# Mutating a nanobody against an ASCH domain-containing protein

The target was an ASCH domain-containing protein: MADLHLALKGEYFDAIKAGTKTEEYRLCTPYWMKRLASPFGLYDRIVLTRGYPHHDDADRRLVLPWQGYTIKQITHPHFGPDPVTVYAIGVRIDDMGHR

The starting binder was this nanobody, numbered sequentially rather than by an antibody scheme: QLQLQESGPGLVKPSETLSLTCTVSGGSVGAGNSLWGWIRQPPGKGLEWIGHIFNLEIIAYNPSLENRVTISVDTSKNQFSLKLSSVTAADTAVYYCARYAQTEGRRPTIDVRGQGTLVTVSS

Predicted structure:
């Protein structure tokens, strides 16, 4: 079983847990290209943590089915005024049918 | 409307480079936010993703192939290409070029695919 692990700032983790945030972004860098590779099914699950909790701290961990990613351009204040290309990783809590 | 057609040699000798070209018609390979890719199906097996290129610049490869694979685009010919070096009999497959449709927060799907071309690796 292959898991992708992401440690998140609390506000982003909390939004995902509440269901208000459905995508997590990473810049399209060589590091992320290697970690994510195929958009179709490299991982079985995605494991999100609120910071770096002790491994048995279930309140600060979310385990979701792997939902893939898309590639898109976004503009966001933290990246400046120009568009940047990101991997948009699916982190939908309910994992309702995408079809 | 949009059509993809693979072209290239159907027979490649072991240790040589497999080279295929996908010609895009009815649309532009350079269209914004486009995601073009290559997949293959070895005899009697399922489809295997080889790699893709997004927006003419962001490339990803299947990790099992990444040391041997190159995907490139030629906008002047409206084509994108695959090179797979150091081939063996295990690389014998039907090769397809494709365009992927992307939906936010969901896995991409193939919305247009070429007919496929058999490439045999044989002495």
């Amino acid at each position: 079983m292959a898991d992708l692990h992401l440690a998140l700032k609390g506000e982003y983790f909390d939004a995902i847990k509440a269901g208000t945030k459905t995508e997590e972004y990473r810049l399209c860098t060589p590091y992320w290209m290697k970690r994510l590779a195929s958009p179709f099914g490299l991982y079985d699950r995605i494991v999100l943590t609120r910071g770096y909790p002790h491994h048995d701290d279930a309140d600060r961990r979310l385990v979701l089915p792997w939902q893939g990613y898309t590639i898109k351009q976004i503009t966001h204040p933290h990246f400046g005024p120009d568009p940047v290309t990101v991997y948009a990783i699916g982190v939908r809590i309910d994992d309702m049918g995408h079809r | 409307q949009l059509q993809l057609q693979e072209s290239g040699p159907g027979l490649v000798k072991p240790s040589e480079t497999l080279s295929l070209t996908c010609t895009v018609s009815g649309g532009s390979v350079g269209a914004g936010n486009s995601l073009w890719g290559w997949i293959r199906q070895p005899p009697g097996k399922g489809l295997e993703w080889i790699g893709h290129i997004f927006n003419l610049e962001i490339i990803a490869y299947n990790p099992s192939l990444e040391n041997r694979v190159t995907i490139s685009v030629d906008t002047s010919k409206n084509q994108f290409s695959l090179k797979l070096s150091s081939v063996t009999a295990a690389d014998t497959a039907v090769y397809y070029c494709a365009r992927y449709a992307q939906t936010e927060g969901r896995r991409p799907t193939i919305d247009v695919r070429g007919q496929g071309t058999l490439v045999t690796v044989s002495s």

Every structure and outcome here was predicted from computer models of the complex, not measured.

## CDR2 and CDR3 side chains

The first variant, Y61F in the binder's CDR2, left the modelled interface about the same. It removed a hydroxyl and kept the aromatic ring. Neither version could be placed reliably on the target, and the starting sequence remained the working design.

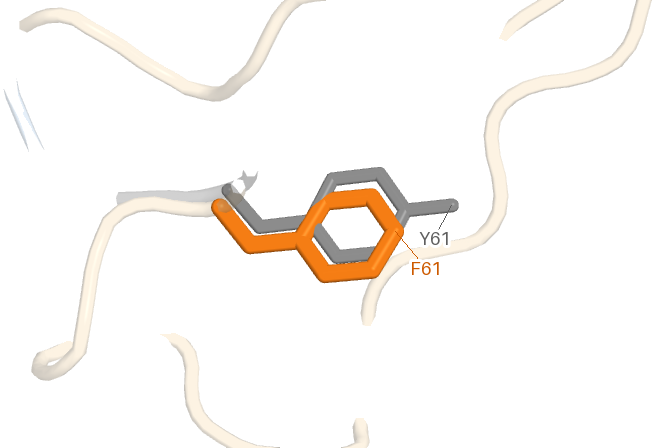
Y61F, with the old side chain gray and the new one orange; target residues, blue in the close-ups, are too distant to appear here. Here and below, any dashes link polar atoms that lie close in one sampled model; the discussion ignores those that don't recur across predictions.

F54Y, also in CDR2, made no appreciable difference to predicted affinity and was not kept. This was the reverse chemistry, adding a hydroxyl to a ring, and the nanobody's position remained uncertain.

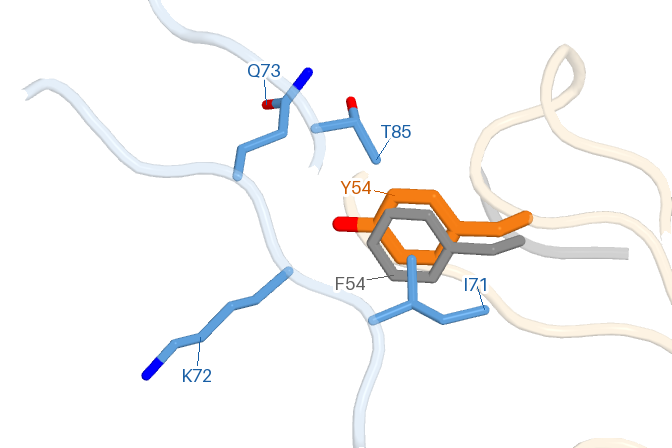
F54Y beside target I71, K72, Q73 and T85.

With I58D, I59L and Y61R together in CDR2, the modelled interface deteriorated. Two largely hydrophobic side chains became charged, which may have removed useful nonpolar surface, but there was no dependable complex in which to check this.

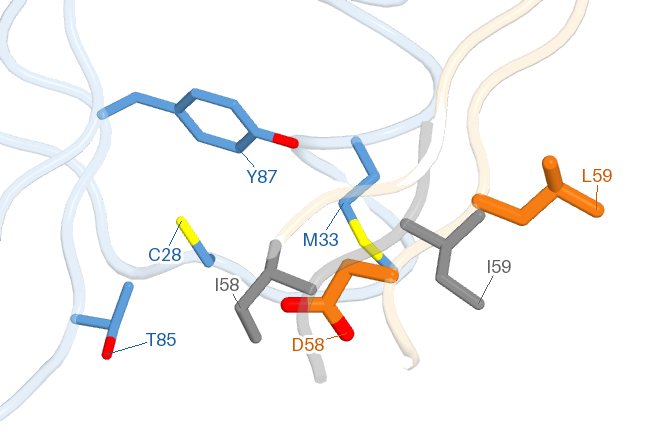
I58D and I59L with target C28, M33, T85 and Y87.

The CDR3 mutations Y100L, Q102A and T103H were expected to reduce affinity. They removed an aromatic ring, trimmed an amide side chain to a methyl group and introduced an imidazole. With the binding geometry unresolved, none could be singled out.

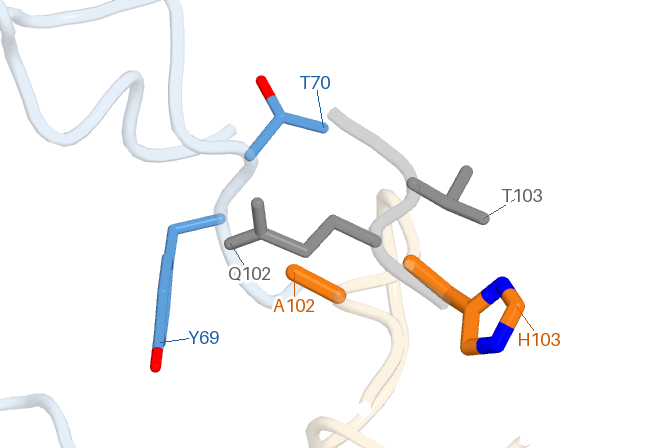
Q102A and T103H near target Y69 and T70, with the old binder laid onto the new pose.

Another CDR3 variant, combining Q102L, R106S and R107K, also made the modelled interface deteriorate. Giving up an amide and two guanidinium groups left the loop less able to form hydrogen bonds, although no trustworthy contacts linked that loss to the result.

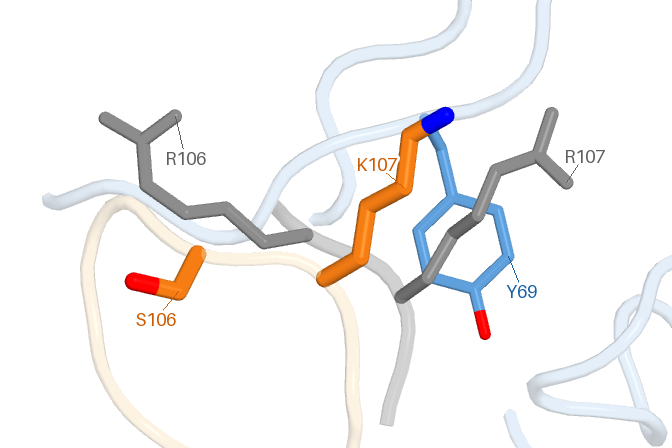
R107K and R106S near target Y69, with the old binder laid onto the new pose.

Back in CDR2, F54D was expected to reduce affinity. The nanobody still lacked a settled position. Since tyrosine had been tolerated here and a small, charged aspartate was not, the site probably preferred a large or aromatic side chain.

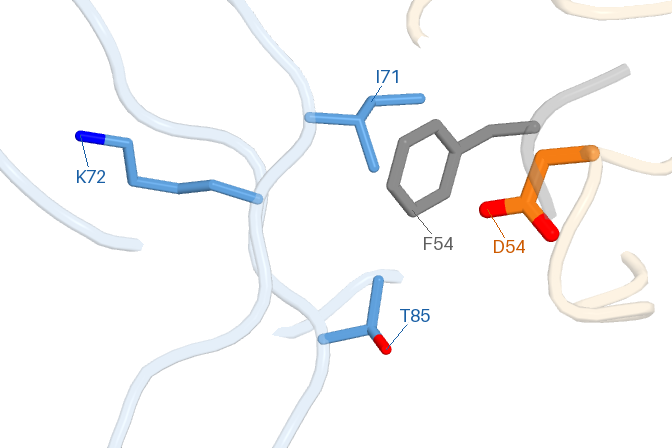
F54D beside target I71, K72 and T85.

The modelled interface deteriorated when Q102D and G105K were paired in CDR3. They added opposite charges and replaced a glycine, which allows backbone turns that other residues make poorly. The complex was too uncertain to show whether either effect mattered.

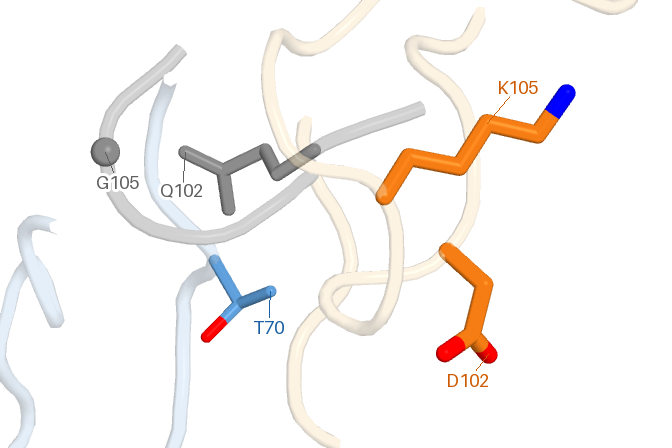
G105K and Q102D near target T70, with the old binder laid onto the new pose.

Combining I58V and A60R in CDR2 with R107S in CDR3 reduced predicted affinity. Two side chains shrank, while a small alanine became long and charged. Again no reliable contacts explained the outcome, and the working design was still the starting sequence.

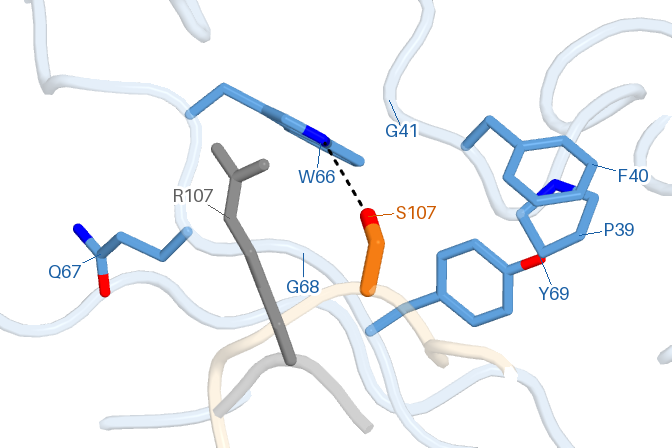
R107S among target P39, F40, G41, W66, Q67, G68 and Y69.

## The target loop around F40

With Y100F alone, in CDR3, the modelled interface improved greatly. The nanobody now took up a well-defined position, with F100 resting against target F40. Only a hydroxyl had been removed. Burying a hydroxyl without a hydrogen-bond partner is costly, so a plain phenyl ring plausibly suited this nonpolar spot better. This variant became the working design.

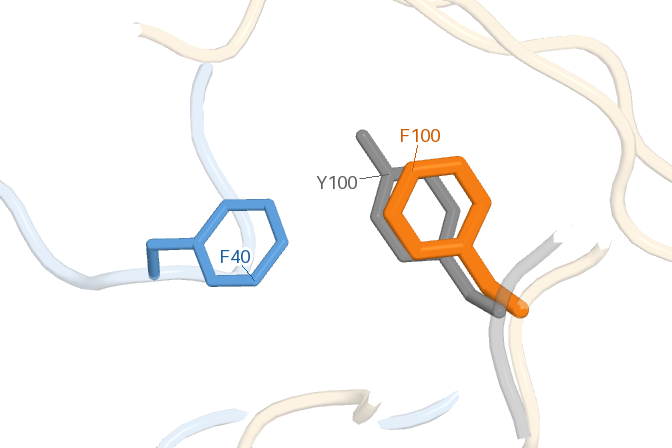
Y100F beside target F40.

## The target strands around I71 and T85

The CDR2 mutations F54L, E57M and Y61D were expected to reduce affinity sharply. In the working design, binder F54 had lain against target I71, K72 and T85, whereas binder E57 only grazed target Q73 and T85, and binder Y61 brushed target A37. The variant could no longer be placed reliably. Losing the well-seated ring at 54 was a plausible cause, consistent with F54D, but the other two mutations could have contributed.

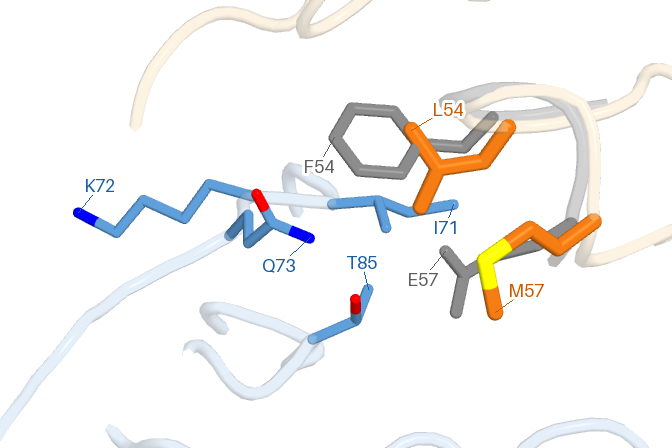
F54L and E57M with target I71, K72, Q73 and T85, the variant laid onto the earlier design's pose.

T103V in CDR3 caused the modelled interface to deteriorate and was set aside. Valine resembles threonine in shape, with a methyl in place of the hydroxyl, and both made only glancing contact with target T70. Further along the loop, binder R107 lost its hydrogen bond to the backbone of target F40, suggesting an indirect effect on how CDR3 sat.

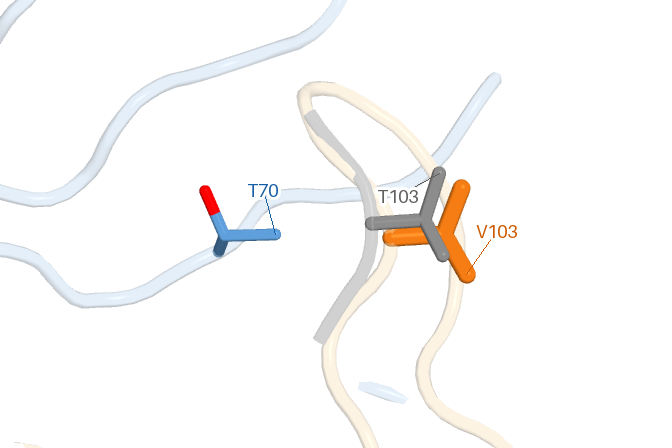
T103V beside target T70.

A large reduction in affinity was expected from N33F in CDR1 together with Y61M in CDR2. Binder N33 had just reached target Q73, as binder Y61 had target A37, yet the variant lost its defined position altogether. Such faint contacts did not explain so large an effect.

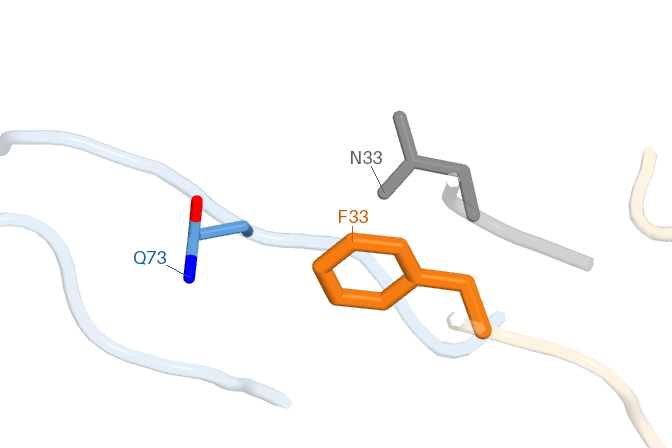
N33F near target Q73.

## CDR3 and the target surface around Y69

The modelled interface deteriorated with I58M in CDR2 and R106K in CDR3. The longer methionine kept isoleucine's contacts with target C28 and T85 and also reached target M33 and I71. Binder R106 had lain against target R92, close to a like charge, whereas K106 formed a hydrogen bond from its backbone to that of target Q67. Binder I39, F100 and P108 gained contacts with target F40, P39 and Y69, respectively.

Against these apparent gains, binder H52 left target P39, the backbone of binder E104 lost its hydrogen bond to target R92, and binder R107 lost its bond to the backbone of target F40. The losses may have outweighed the extra packing, and neither mutation was kept.

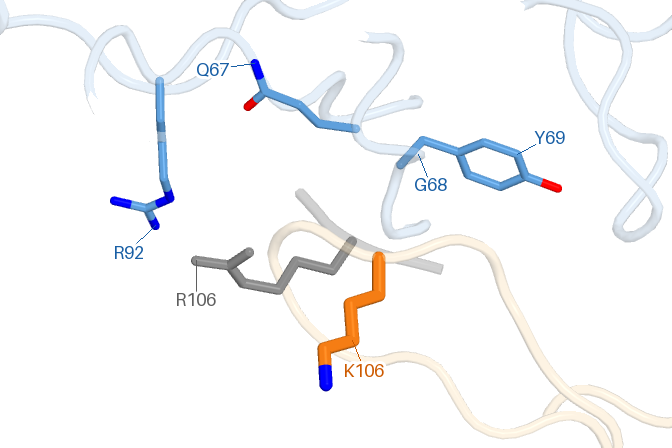
R106K with target Q67, G68, Y69 and R92.

A101K, E104D and R107N, all in CDR3, were together expected to enhance affinity. Position 101 had no persistent target contact before or after. Binder E104 had hydrogen-bonded to target T22 and, through its backbone, to target R92, while pressing against the similarly charged target E23. The shorter D104 gave up those contacts, though its charge stayed near E23. Binder R107 had leaned on target F40 and bonded to the backbones of target F40 and Q67; N107 instead hydrogen-bonded to target W66 and sat against target G68.

Elsewhere, binder L35 in CDR1 met target I71, and the framework residues I39 and L47 closed on target F40. Binder H52 and P108 lost contact with target P39 and F40, respectively, and the backbone of binder G105 lost its hydrogen bond to target E23. A smaller residue at 107 may have let the hydrophobic framework reach F40, but no variant isolated that mutation. All three entered the working design.

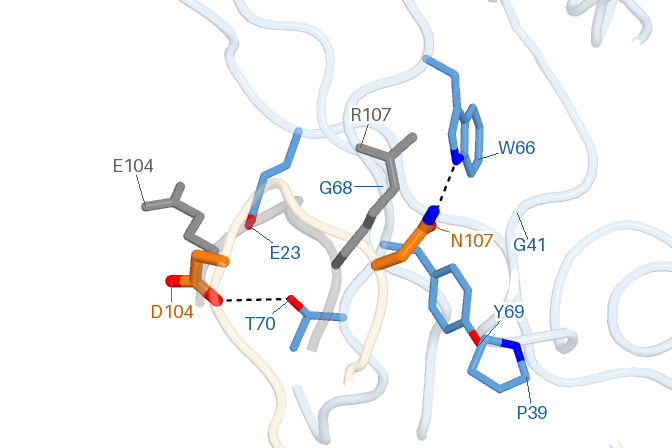
R107N and E104D with target E23, P39, W66, G68 and Y69.

Adding G32R in CDR1 and T103V in CDR3 improved the modelled interface, and both were carried forward. Neither glycine nor arginine at 32 held a steady contact with the target, and residue 103 still only skimmed target T70. The gains appeared at binder N107, which acquired a hydrogen bond to the backbone of target P39 and settled against target Y69.

T103V had been unfavorable alone, when position 107 was arginine. Its effect may have depended on the surrounding loop, or G32R may have more than compensated for it; this pairing could not separate the two explanations.

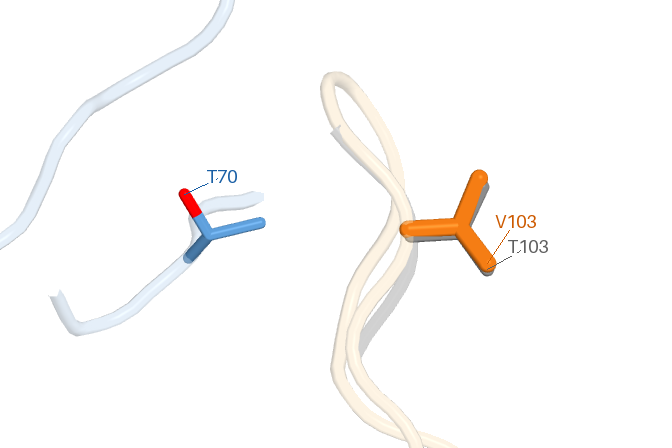
T103V next to target T70.

The modelled interface deteriorated severely under N55L in CDR2 with F100M and N107W in CDR3. Binder N55 had made marginal contact with target Q73, binder F100 had by now rested on target P39, and binder N107 had linked target P39, W66 and Y69. No dependable placement survived. Tryptophan was probably too bulky for the asparagine's niche and could not reproduce its amide bonding, though losing the ring at 100 might have mattered as much.

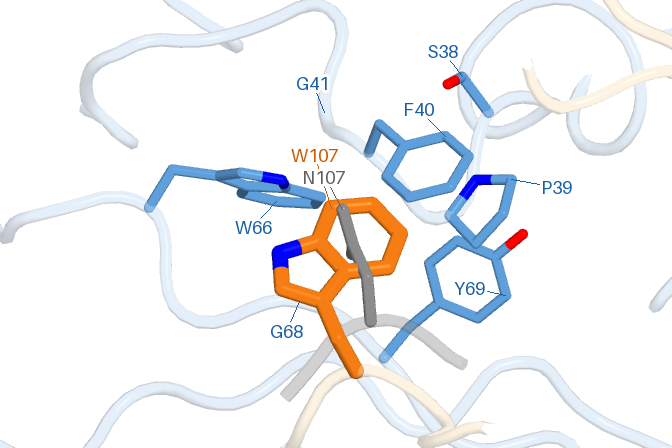
N107W among target S38, P39, F40, G41, W66, G68 and Y69.

I58L in CDR2, combined with Q102N and P108I in CDR3, was expected to reduce affinity greatly. Binder L58 kept contact with target C28 but exchanged target T85 for M33. The shorter N102 retained glutamine's packing and hydrogen bond with target I71 but no longer reached target T70. Binder P108 had fitted against target P39 and Y69, while I108 lay along target Y69, T70 and I71, bonding backbone to backbone with Y69.

Binder D104 gained a salt bridge to target K72. However, binder R106 lost its backbone bond to target Q67, and binder N107 moved against target G68, losing both its packing and its hydrogen bond with target P39. Without proline's rigidity, CDR3 may have slipped away from P39, a shift that the new salt bridge apparently did not offset. The working design was unchanged.

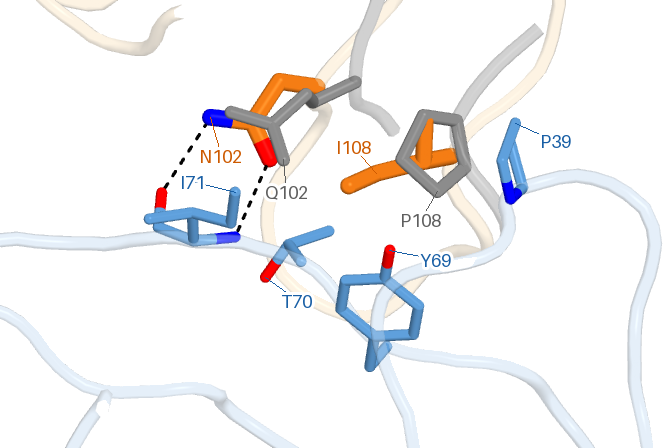
P108I and Q102N with target P39, Y69, T70 and I71.

P108S by itself made the modelled interface deteriorate drastically. Where proline had nestled against target P39 and Y69, serine left the nanobody without a reliable position. This isolated the importance of the proline, whose ring probably supplied both nonpolar contact and a backbone restraint that neither serine nor isoleucine could provide.

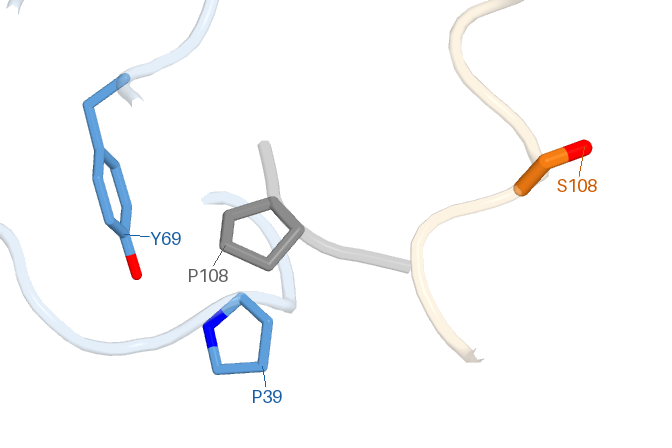
P108S with target P39 and Y69, the variant laid onto the earlier design's pose.

## The interface as a whole

The best design overall carried G32R, Y100F, A101K, T103V, E104D and R107N, and its modelled interface was well defined and greatly improved over the start.

Its sequence was: QLQLQESGPGLVKPSETLSLTCTVSGGSVGARNSLWGWIRQPPGKGLEWIGHIFNLEIIAYNPSLENRVTISVDTSKNQFSLKLSSVTAADTAVYYCARFKQVDGRNPTIDVRGQGTLVTVSS

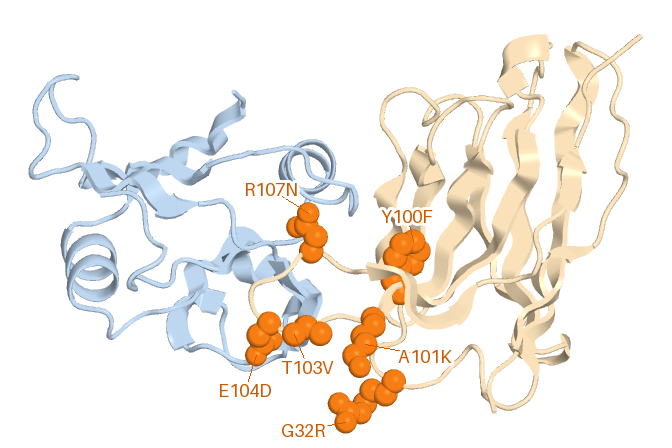
The whole final complex, with the target pale blue, the binder pale orange and the side chains that differ from the start as orange spheres.

The predictions favored a binder that covered the target's A37 to F40 loop with nonpolar side chains, namely framework I39, L47 and W49 and CDR3 F100 and P108. The clearest evidence supported phenylalanine over tyrosine at 100 and proline at 108. A compact amide at 107, bonding to target P39 and W66, also fitted, although it arrived with other mutations.

Along the target strands, the favored design kept an aromatic F54 against target I71 and T85, a hydrophobic I58 against target C28 and T85, and Q102 bonding to the backbone of target I71. Binder L35 added packing on target I71, binder A60 and P63 met the target helix at M33 and K34, and the backbone of binder R106 paired with target Q67.

The predictions argued against aspartate at 54 and against replacing P108. With less certainty, because the mutations came in groups, they also disfavored tryptophan at 107 and substitutions at 58 or 102. Extra contacts were a poor trade in the variants where CDR3 gave up its hydrogen bond to the backbone of target P39 or F40 without the anchoring seen when N107 arrived, or pulled away from P39 altogether.